# Design review of an antibody Fv against a Natrialbaceae histidine kinase

The target was a histidine kinase from Natrialbaceae, possibly a single domain of the protein. The site comprised a helix near the N-terminus and the loops and strands beside it.

Target sequence: MPSHSVLLVEDSEFITEHVSTALESSHGFEVNAVTTGEATRTALADDAQSFDCIVSSYELPDETGIDLAASLDDASVPFVLFTGNPLEPLVDEALSAGVSAFVSKSTHATGEMNVFANRIRLAIEAHGN

Starting Fv: VH: QVQLQESGPGLVKPSETLSLTCTVSGFNVGGNFWHWVRQAPGKGLEWLGVIFPSGVTRYNTPFTSRLTISVDTSKNQFSLKLSSVTAADTAVYYCARLESDFDAHWGQGTLVTVSS VL: EIVLTQSPDFQSVTPKEKVTITCRASQSVGYKLHWYQQKPDQSPKLLIKHASTLVSGIPSRFSGSGSGTDFTLTINSLEAEDAATYYCQQSSKFPLTFGQGTKLEIK

A model of the two together, with the target as the first chain:
């Protein structure tokens, strides 16, 4: 009954529309989108807003999604990295930065996005939300 | 291996509807987003629109009143209809999967001429 | 709408030379800038995605750089088969837009 709130960090309107529509209509999430790491930190600092999960692209206009994850002090909000880049060179750095899960844009952000949605839910549940 | 192939009439009369179909192989049409792009002879590439898995469409501003993009999952196809065509709509039409965060694929293109 | 302006519009080049093509966006597109090659009567072919990522199967003489508003495609040692028209394309904002193209010919 309660929907989970997702903060999507993505600078492409095309990707944002695609992902938001699927997660909202097929999986019942409430998705709010920002386009930069700085906007993410601003949204998280706003006491009027509450998010259950952050989903961030790797390549943002101002920083990487891994640098963004490392800059967040709030371990109560899981961070999911959402990337079209190869994951192998990034895995160790991302885990050290506090990334909770990984989603491939080319494999998991297709169709109804069942794997994507399940990884978000599992990340939320693992944090006790 | 994803392959895209346009099909449809190469000649359309002015004021009629241009109708094209893209047949997709190696990929499920219903699980993805699909684009149409055109190129007038000797000119650059012009994005027409996209259809998302949800059925949501986004069209380039000049085409919002004339363009329809749709999907037929039973045939693994998506299609373009452009109503009220004029000679200015003469172009090579490409179906495509465009977005470099996902792999990009183009059809071979099909020339559509608008002439009496 | 984001306008992409390429430079130069046309270049006649000698084989083995280095070629640089630029693309400037009217507003920031981050890294959502891609490069295509198009030969006559063919569909566009993706060379570089996300400003600098070389697509599998594309020769390593092609490279891309930049972010935000200023981007460069480089062909490090031009070959005769590289004669084509090159387009940049952004995928940051609707509508998706292409540069006007840069035609390379062999001297």
């Amino acid at each position: 009954m309660p929907s989970h709130s997702v903060l999507l960090v993505e600078d492409s309107e095309f990707i944002t529309e695609h992902v938001s529509t699927a997660l909202e209509s097929s999986h019942g999430f409430e998705v709010n989108a920002v386009t930069t790491g700085e906007a993410t930190r601003t949204a998280l600092a706003d006491d009027a807003q509450s998010f259950d999960c952050i989903v961030s692209s790797y390549e943002l206009p101002d920083e990487t999604g891994i640098d963004l994850a490392a800059s967040l002090d709030d371990a109560s909000v899981p961070f999911v990295l959402f990337t079209g880049n190869p994951l192998e060179p990034l895995v160790d750095e991302a885990l050290s930065a506090g990334v909770s899960a990984f989603v491939s844009k080319s494999t998991h952000a297709t169709g109804e996005m069942n794997v994507f949605a399940n990884r978000i839910r599992l990340a939320i549940e693992a944090h006790g939300n | 291996q994803v392959q895209l192939q346009e099909s449809g009439p190469g000649l359309v009369k002015p004021s009629e509807t241009l109708s094209l179909t893209c047949t997709v192989s190696g990929f499920n049409v219903g699980g993805n987003f699909w684009h149409w792009v055109r190129q007038a002879p000797g000119k650059g590439l012009e994005w027409l629109g996209v259809i998302f898995p949800s059925g949501v469409t986004r069209y380039n501003t000049p085409f919002t009143s004339r363009l329809t993009i749709s999907v037929d999952t039973s045939k693994n196809q998506f299609s373009l209809k452009l109503s009220s065509v004029t000679a200015a709509d003469t172009a090579v039409y490409y179906c495509a999967r465009l977005e470099s965060d996902f792999d990009a694929h183009w059809g071979q293109g099909t020339l559509v001429t608008v002439s009496s | 709408e984001i306008v992409l302006t390429q430079s130069p519009d046309f270049q006649s080049v000698t084989p083995k030379e280095k070629v640089t093509i630029t693309c400037r966006a009217s507003q920031s597109v981050g890294y959502k800038l891609h490069w295509y090659q198009q030969k006559p009567d063919q569909s566009p072919k993706l060379l570089i995605k996300h400003a600098s990522t070389l697509v599998s199967g594309i020769p390593s003489r092609f490279s891309g750089s930049g972010s935000g508003t200023d981007f460069t495609l480089t062909i490090n040692s031009l070959e005769a088969e590289d004669a084509a028209t090159y387009y940049c394309q952004q995928s940051s904002k609707f509508p998706l837009t292409f540069g006007q193209g840069t035609k390379l010919e062999i001297k």

All structures and binding effects described here were computed, and none was measured. Binder residues carry H: or L: for the heavy or light chain, while target residues have no prefix. Numbering is sequential along each chain.

## Heavy CDRs 1 and 2 and the light-chain loops

Candidate 1 combined H:Phe33Tyr in CDR-H1 with L:Phe94Met in CDR-L3, and of the two designs, the starting Fv was the better predicted binder. The mutations added a hydroxyl to one ring and replaced another with a flexible thioether. Neither design could be placed reliably on the target, so contacts offered no explanation, and the start remained the working design.

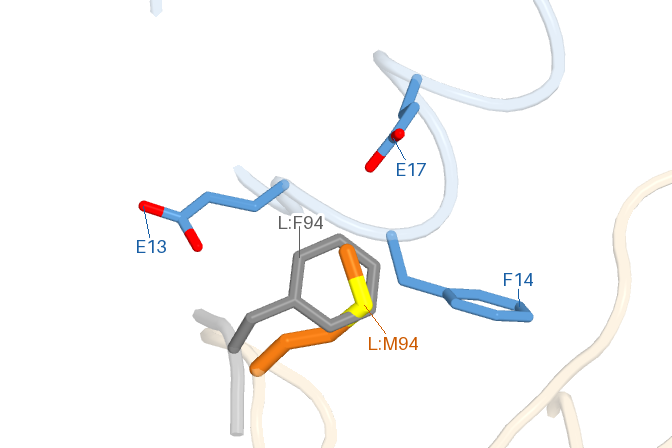
L:Phe94Met is shown with the old side chain in gray, the new one in orange, and target Glu13, Phe14 and Glu17 in blue. Dashes in these pictures mark polar contacts in a single prediction; the description keeps to bonds found in a majority of the models.

Candidate 2, H:Phe52Tyr with H:Arg58Asn, was expected to weaken binding. It made a CDR-H2 ring more polar and removed a positive charge from the same loop. Its placement was uncertain, and neither mutation could be blamed separately.

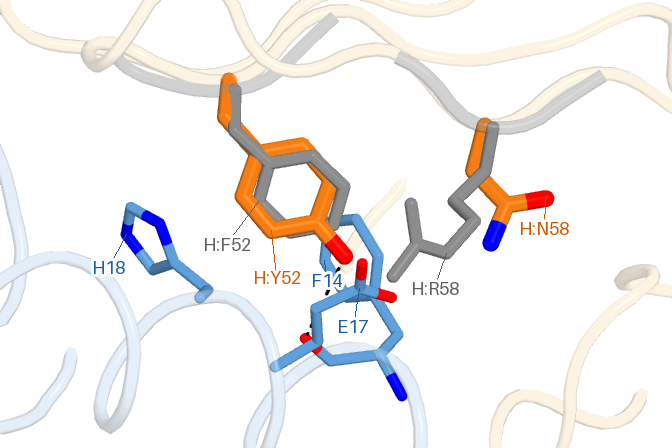
H:Phe52Tyr and H:Arg58Asn are shown with target Phe14, Glu17 and His18.

Mutated by L:Tyr31Asp in candidate 3, the Fv was predicted to bind less strongly. An acidic target might disfavor a carboxylate in place of this CDR-L1 ring, but there was no dependable structure to confirm that.

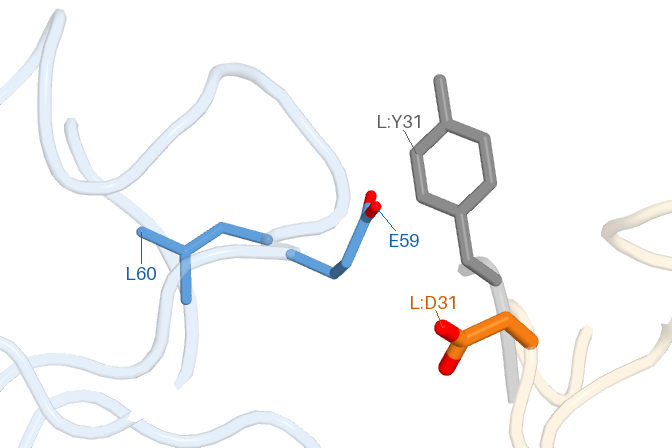
L:Tyr31Asp is shown with target Glu59 and Leu60.

Candidate 4 paired H:Phe33Glu with L:Ser92His and, per the model, probably impaired recognition of the target. It put an acid into CDR-H1 and a bulkier side chain into CDR-L3. The binding mode remained unresolved, as did the cause of the loss.

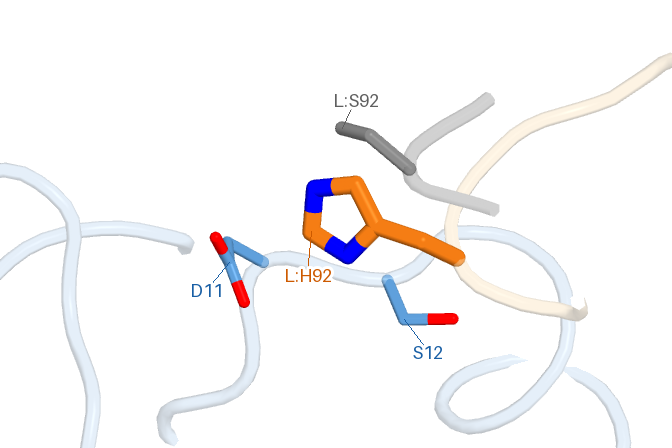
L:Ser92His is shown with target Asp11 and Ser12.

With H:Arg58Gly in place in candidate 5, predicted binding fell. No trustworthy contacts were available, but this lone mutation suggested that the CDR-H2 arginine was useful, whether for its charge, its reach or its effect on loop shape.

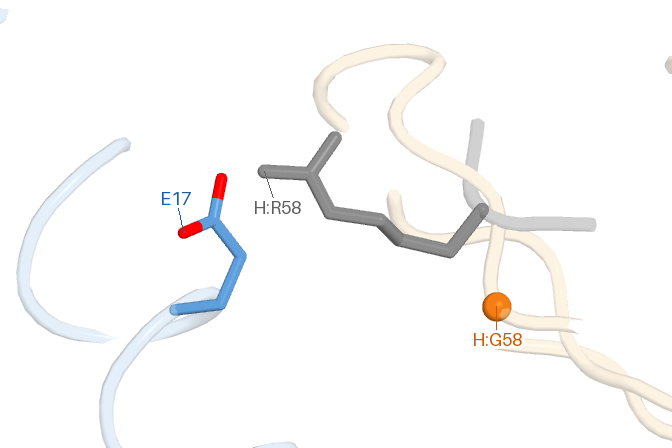
H:Arg58Gly is shown with target Glu17.

## CDR-H3 and CDR-L1

Next to the working design, candidate 6, carrying H:Phe102Arg and L:Lys32Asp, was modelled to bind worse. It exchanged a CDR-H3 ring for a cation and reversed a charge in CDR-L1. The two effects could not be separated, and the Fv's position was again uncertain.

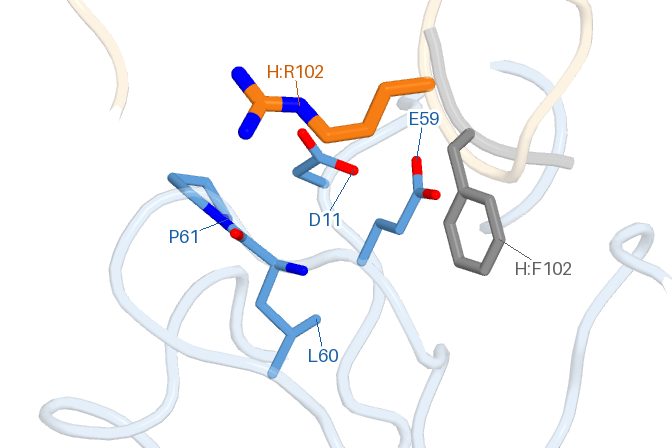
H:Phe102Arg is shown with target Asp11, Glu59, Leu60 and Pro61, with the old binder laid onto the new pose.

Between candidate 7, L:Gly30Met, and the working design, the better predicted binder was the working design. Glycine may have allowed a CDR-L1 backbone shape that methionine disfavored, although neither complex was defined well enough to tell.

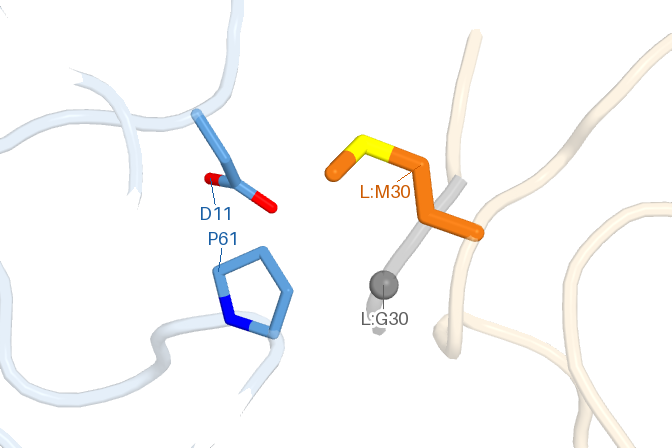
L:Gly30Met is shown with target Asp11 and Pro61.

Candidate 8, L:Lys32His, was expected to improve binding greatly. Where the lysine design had no settled binding mode, the histidine hydrogen-bonded to target Glu10 and Asp11 and rested against Ser12, just ahead of the helix. Charge alone was an unlikely explanation, since lysine could also have complemented those acids. The shorter, more rigid imidazole probably offered better hydrogen-bond geometry. This candidate became the working design.

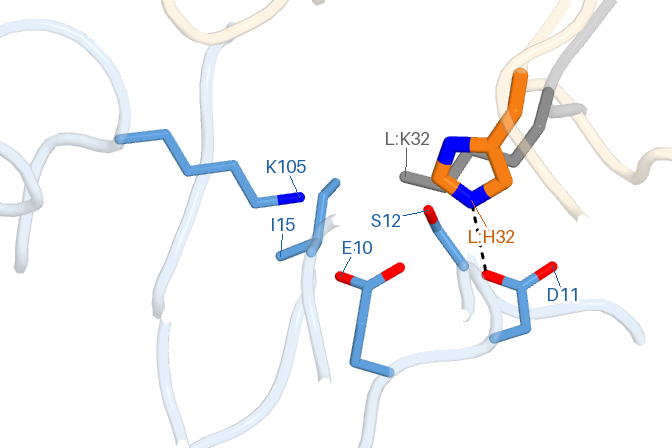
L:Lys32His is shown with target Glu10, Asp11, Ser12, Ile15 and Lys105.

## The heavy chain along the target helix

Given H:Ser54Gly and H:Ser100Val in candidate 9, the Fv was predicted to bind more strongly. In CDR-H3, H:Ser100 had made no consistent contact, whereas valine packed against target Ile15 and Val19. In CDR-H2, position 54 merely traded a glancing contact with Thr21 for one with Ser25.

The Fv also shifted on the target. H:His35 gained a hydrogen bond to His18, while H:Phe33 and H:Phe52 left Phe14 and picked up Met113 and Thr21, respectively. A backbone hydrogen bond between H:Gly31 and Gly111 was lost. Valine's hydrophobic fit was a plausible source of the gain, but it was never tested alone. Both mutations were carried forward.

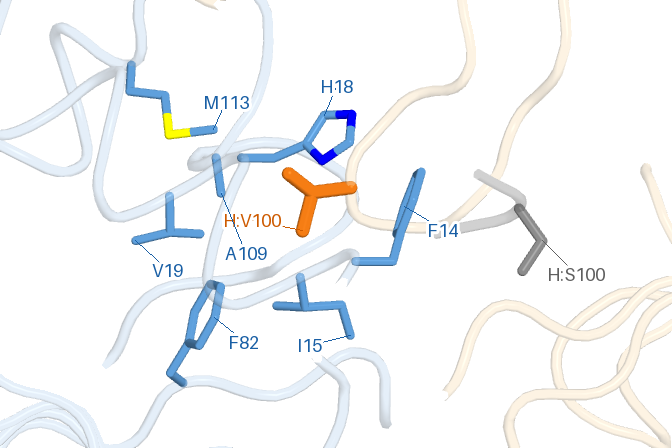
H:Ser100Val is shown with target Phe14, Ile15, His18, Val19, Phe82, Ala109 and Met113, with the old binder laid onto the new pose.

Candidate 10 joined H:Phe33Ala to H:Glu99Asp and, per the model, probably enhanced recognition. Alanine kept the phenylalanine's contact with target His18 but gave up Met113. In CDR-H3, the glutamate had only grazed Phe14, Thr110 and Gly111, and the aspartate likewise brushed Phe14, His18 and Thr110.

Nearby, H:Phe52 regained Phe14, and H:Pro53 and H:Val100 settled against His18. H:His35 lost its hydrogen bond to His18, and H:Leu98 lost its packing on Phe14. The two shorter side chains may have let their neighbors fit the helix better, though neither could be credited alone. Both entered the working design.

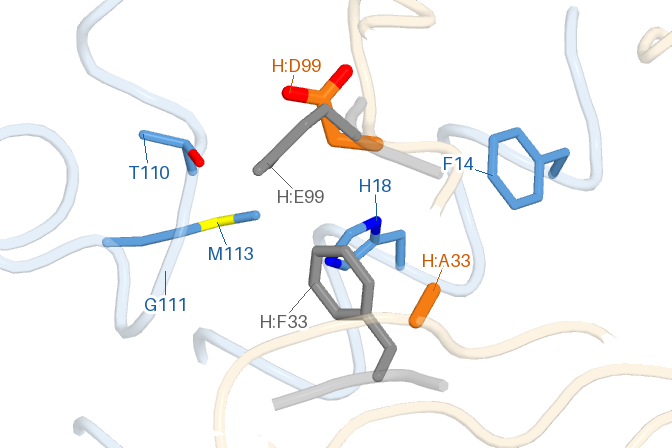
H:Phe33Ala and H:Glu99Asp are shown with target Phe14, His18, Thr110, Gly111 and Met113.

## The ends of the helix and the flanking loops

With H:Pro53Gln and L:Tyr31Leu in candidate 11, predicted binding stayed about level. Proline had lain against target His18, Thr21 and Ala22. Glutamine kept only Ala22 but added hydrogen bonds to Ser26 and the Gly111 backbone. Leucine preserved the tyrosine's contact with Glu59, and H:Val100 reached Phe82. The new bonds may simply have offset the lost packing, and the working design was unchanged.

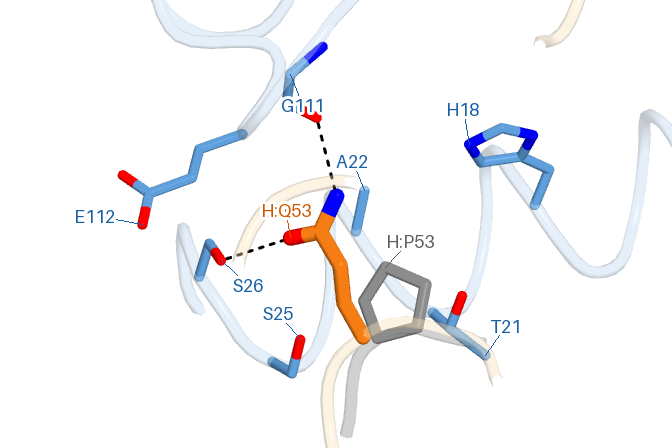
H:Pro53Gln is shown with target His18, Thr21, Ala22, Ser25, Ser26, Gly111 and Glu112.

Next to the working design, candidate 12, H:Pro53Glu, was computed to bind about equally well. Glutamate also kept Ala22, gave up His18 and Thr21, and hydrogen-bonded to Ser26, but it sat near the like charge of target Glu112. New packing of H:Ala33 on Phe14 and H:Val100 on Phe82 may have helped balance those costs. Proline was retained.

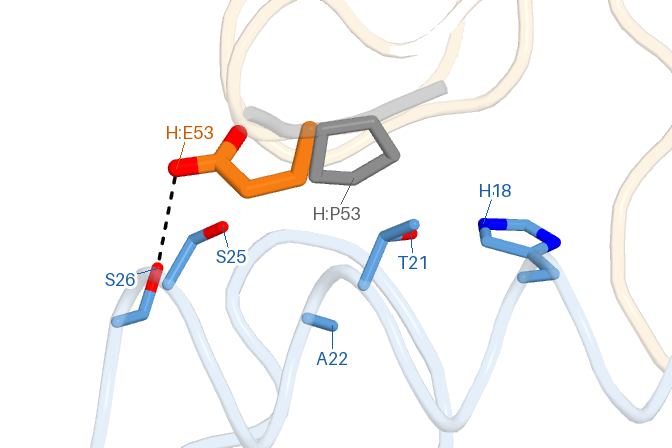
H:Pro53Glu is shown with target His18, Thr21, Ala22, Ser25 and Ser26.

Between candidate 13, with H:Arg97Tyr and L:Tyr31Met, and the working design, neither was the clearly better predicted binder. At the base of CDR-H3, both arginine and tyrosine only skimmed target Thr110. Methionine loosened the light chain's contact with Glu59, while H:Asn32 gained a hydrogen bond to the Gly111 backbone. These peripheral changes apparently mattered little or cancelled out, and neither mutation was kept.

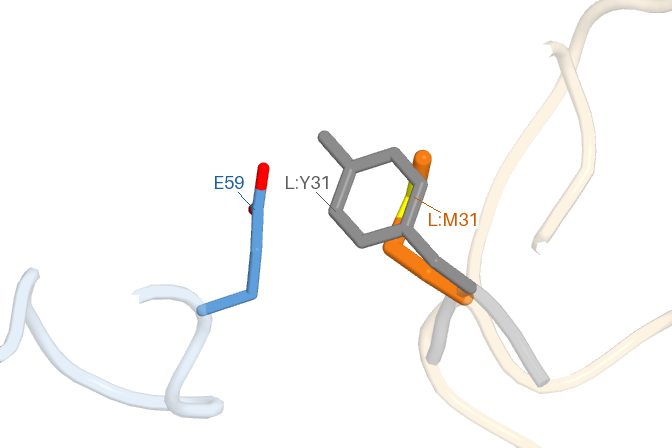
L:Tyr31Met is shown with target Glu59.

Candidate 14, L:Tyr31Lys with L:Lys93His, was expected to leave binding much as it was. L:Lys31 replaced packing on target Glu59 with a salt bridge. In CDR-L3, L:His93 kept the former lysine's packing on Glu13 and added a hydrogen bond to it. Polar pairs often do little more than repay the cost of displacing water, which may have applied here. The mutations were not adopted.

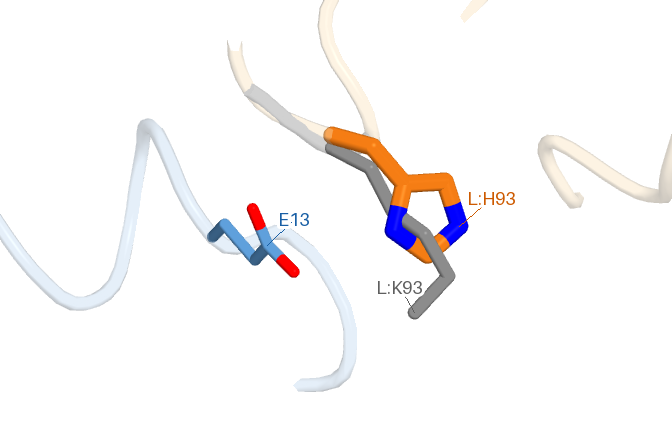
L:Lys93His is shown with target Glu13.

Mutated by H:Pro53Tyr and H:Arg97Asn in candidate 15, the Fv was predicted to bind about as strongly as before. Tyrosine kept the proline's contacts with target His18, Thr21 and Ala22, extended to Gly111 and Met113, and hydrogen-bonded to His18 and the Gly111 backbone. Asparagine lost the arginine's faint contact with Thr110, and H:Phe27 came to rest on Gly111. The richer contacts did not explain the level result, and the working design stood.

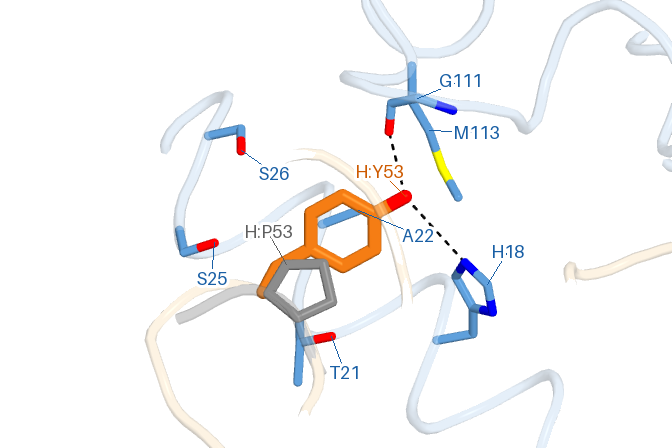
H:Pro53Tyr is shown with target His18, Thr21, Ala22, Ser25, Ser26, Gly111 and Met113.

## The interface as a whole

The best design was candidate 10, carrying L:Lys32His, H:Ser54Gly, H:Ser100Val, H:Phe33Ala and H:Glu99Asp. It was predicted to bind far better than the start, through a confidently modelled interface.

Final Fv: VH: QVQLQESGPGLVKPSETLSLTCTVSGFNVGGNAWHWVRQAPGKGLEWLGVIFPGGVTRYNTPFTSRLTISVDTSKNQFSLKLSSVTAADTAVYYCARLDVDFDAHWGQGTLVTVSS VL: EIVLTQSPDFQSVTPKEKVTITCRASQSVGYHLHWYQQKPDQSPKLLIKHASTLVSGIPSRFSGSGSGTDFTLTINSLEAEDAATYYCQQSSKFPLTFGQGTKLEIK

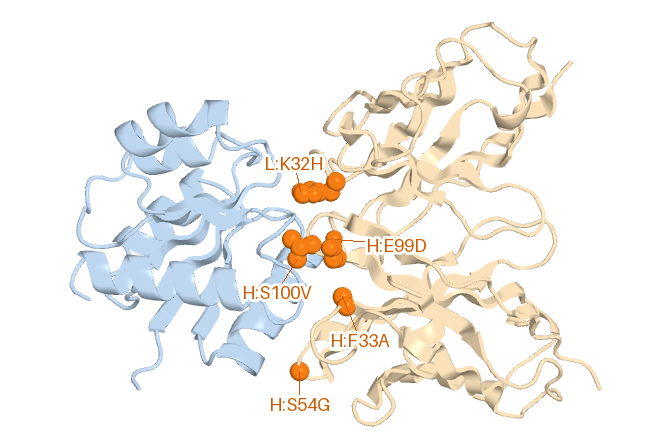
The final complex is shown with the target in pale blue, the binder in pale orange, and side chains that differ from the start as orange spheres.

The predictions most clearly favored histidine at L:32, hydrogen-bonded to target Asp11 and lying against Ser12. Along the helix they favored a compact hydrophobic side chain at H:100, against Ile15 and His18, together with short residues at H:33, H:54 and H:99, although these mutations arrived in pairs.

Target Phe14 was surrounded by the aromatic and aliphatic side chains of H:His35, H:Phe52, H:Phe102, L:Phe94 and L:Leu96. H:Arg58 supplied a positive partner for Glu17, and the CDR-L3 backbone hydrogen-bonded to Ser12 and Glu13. Positions H:53, H:97, L:31 and L:93 tolerated changes, but extra polar contacts there brought no predicted gain.

The predictions argued against removing H:Arg58 or placing aspartate at L:31, which faced Glu59 in the final complex. They also favored keeping L:Gly30 and, on evidence from paired mutations only, the phenylalanines around Phe14. These cautions all came from the starting Fv, whose binding mode was uncertain, so their structural explanations remained inferences.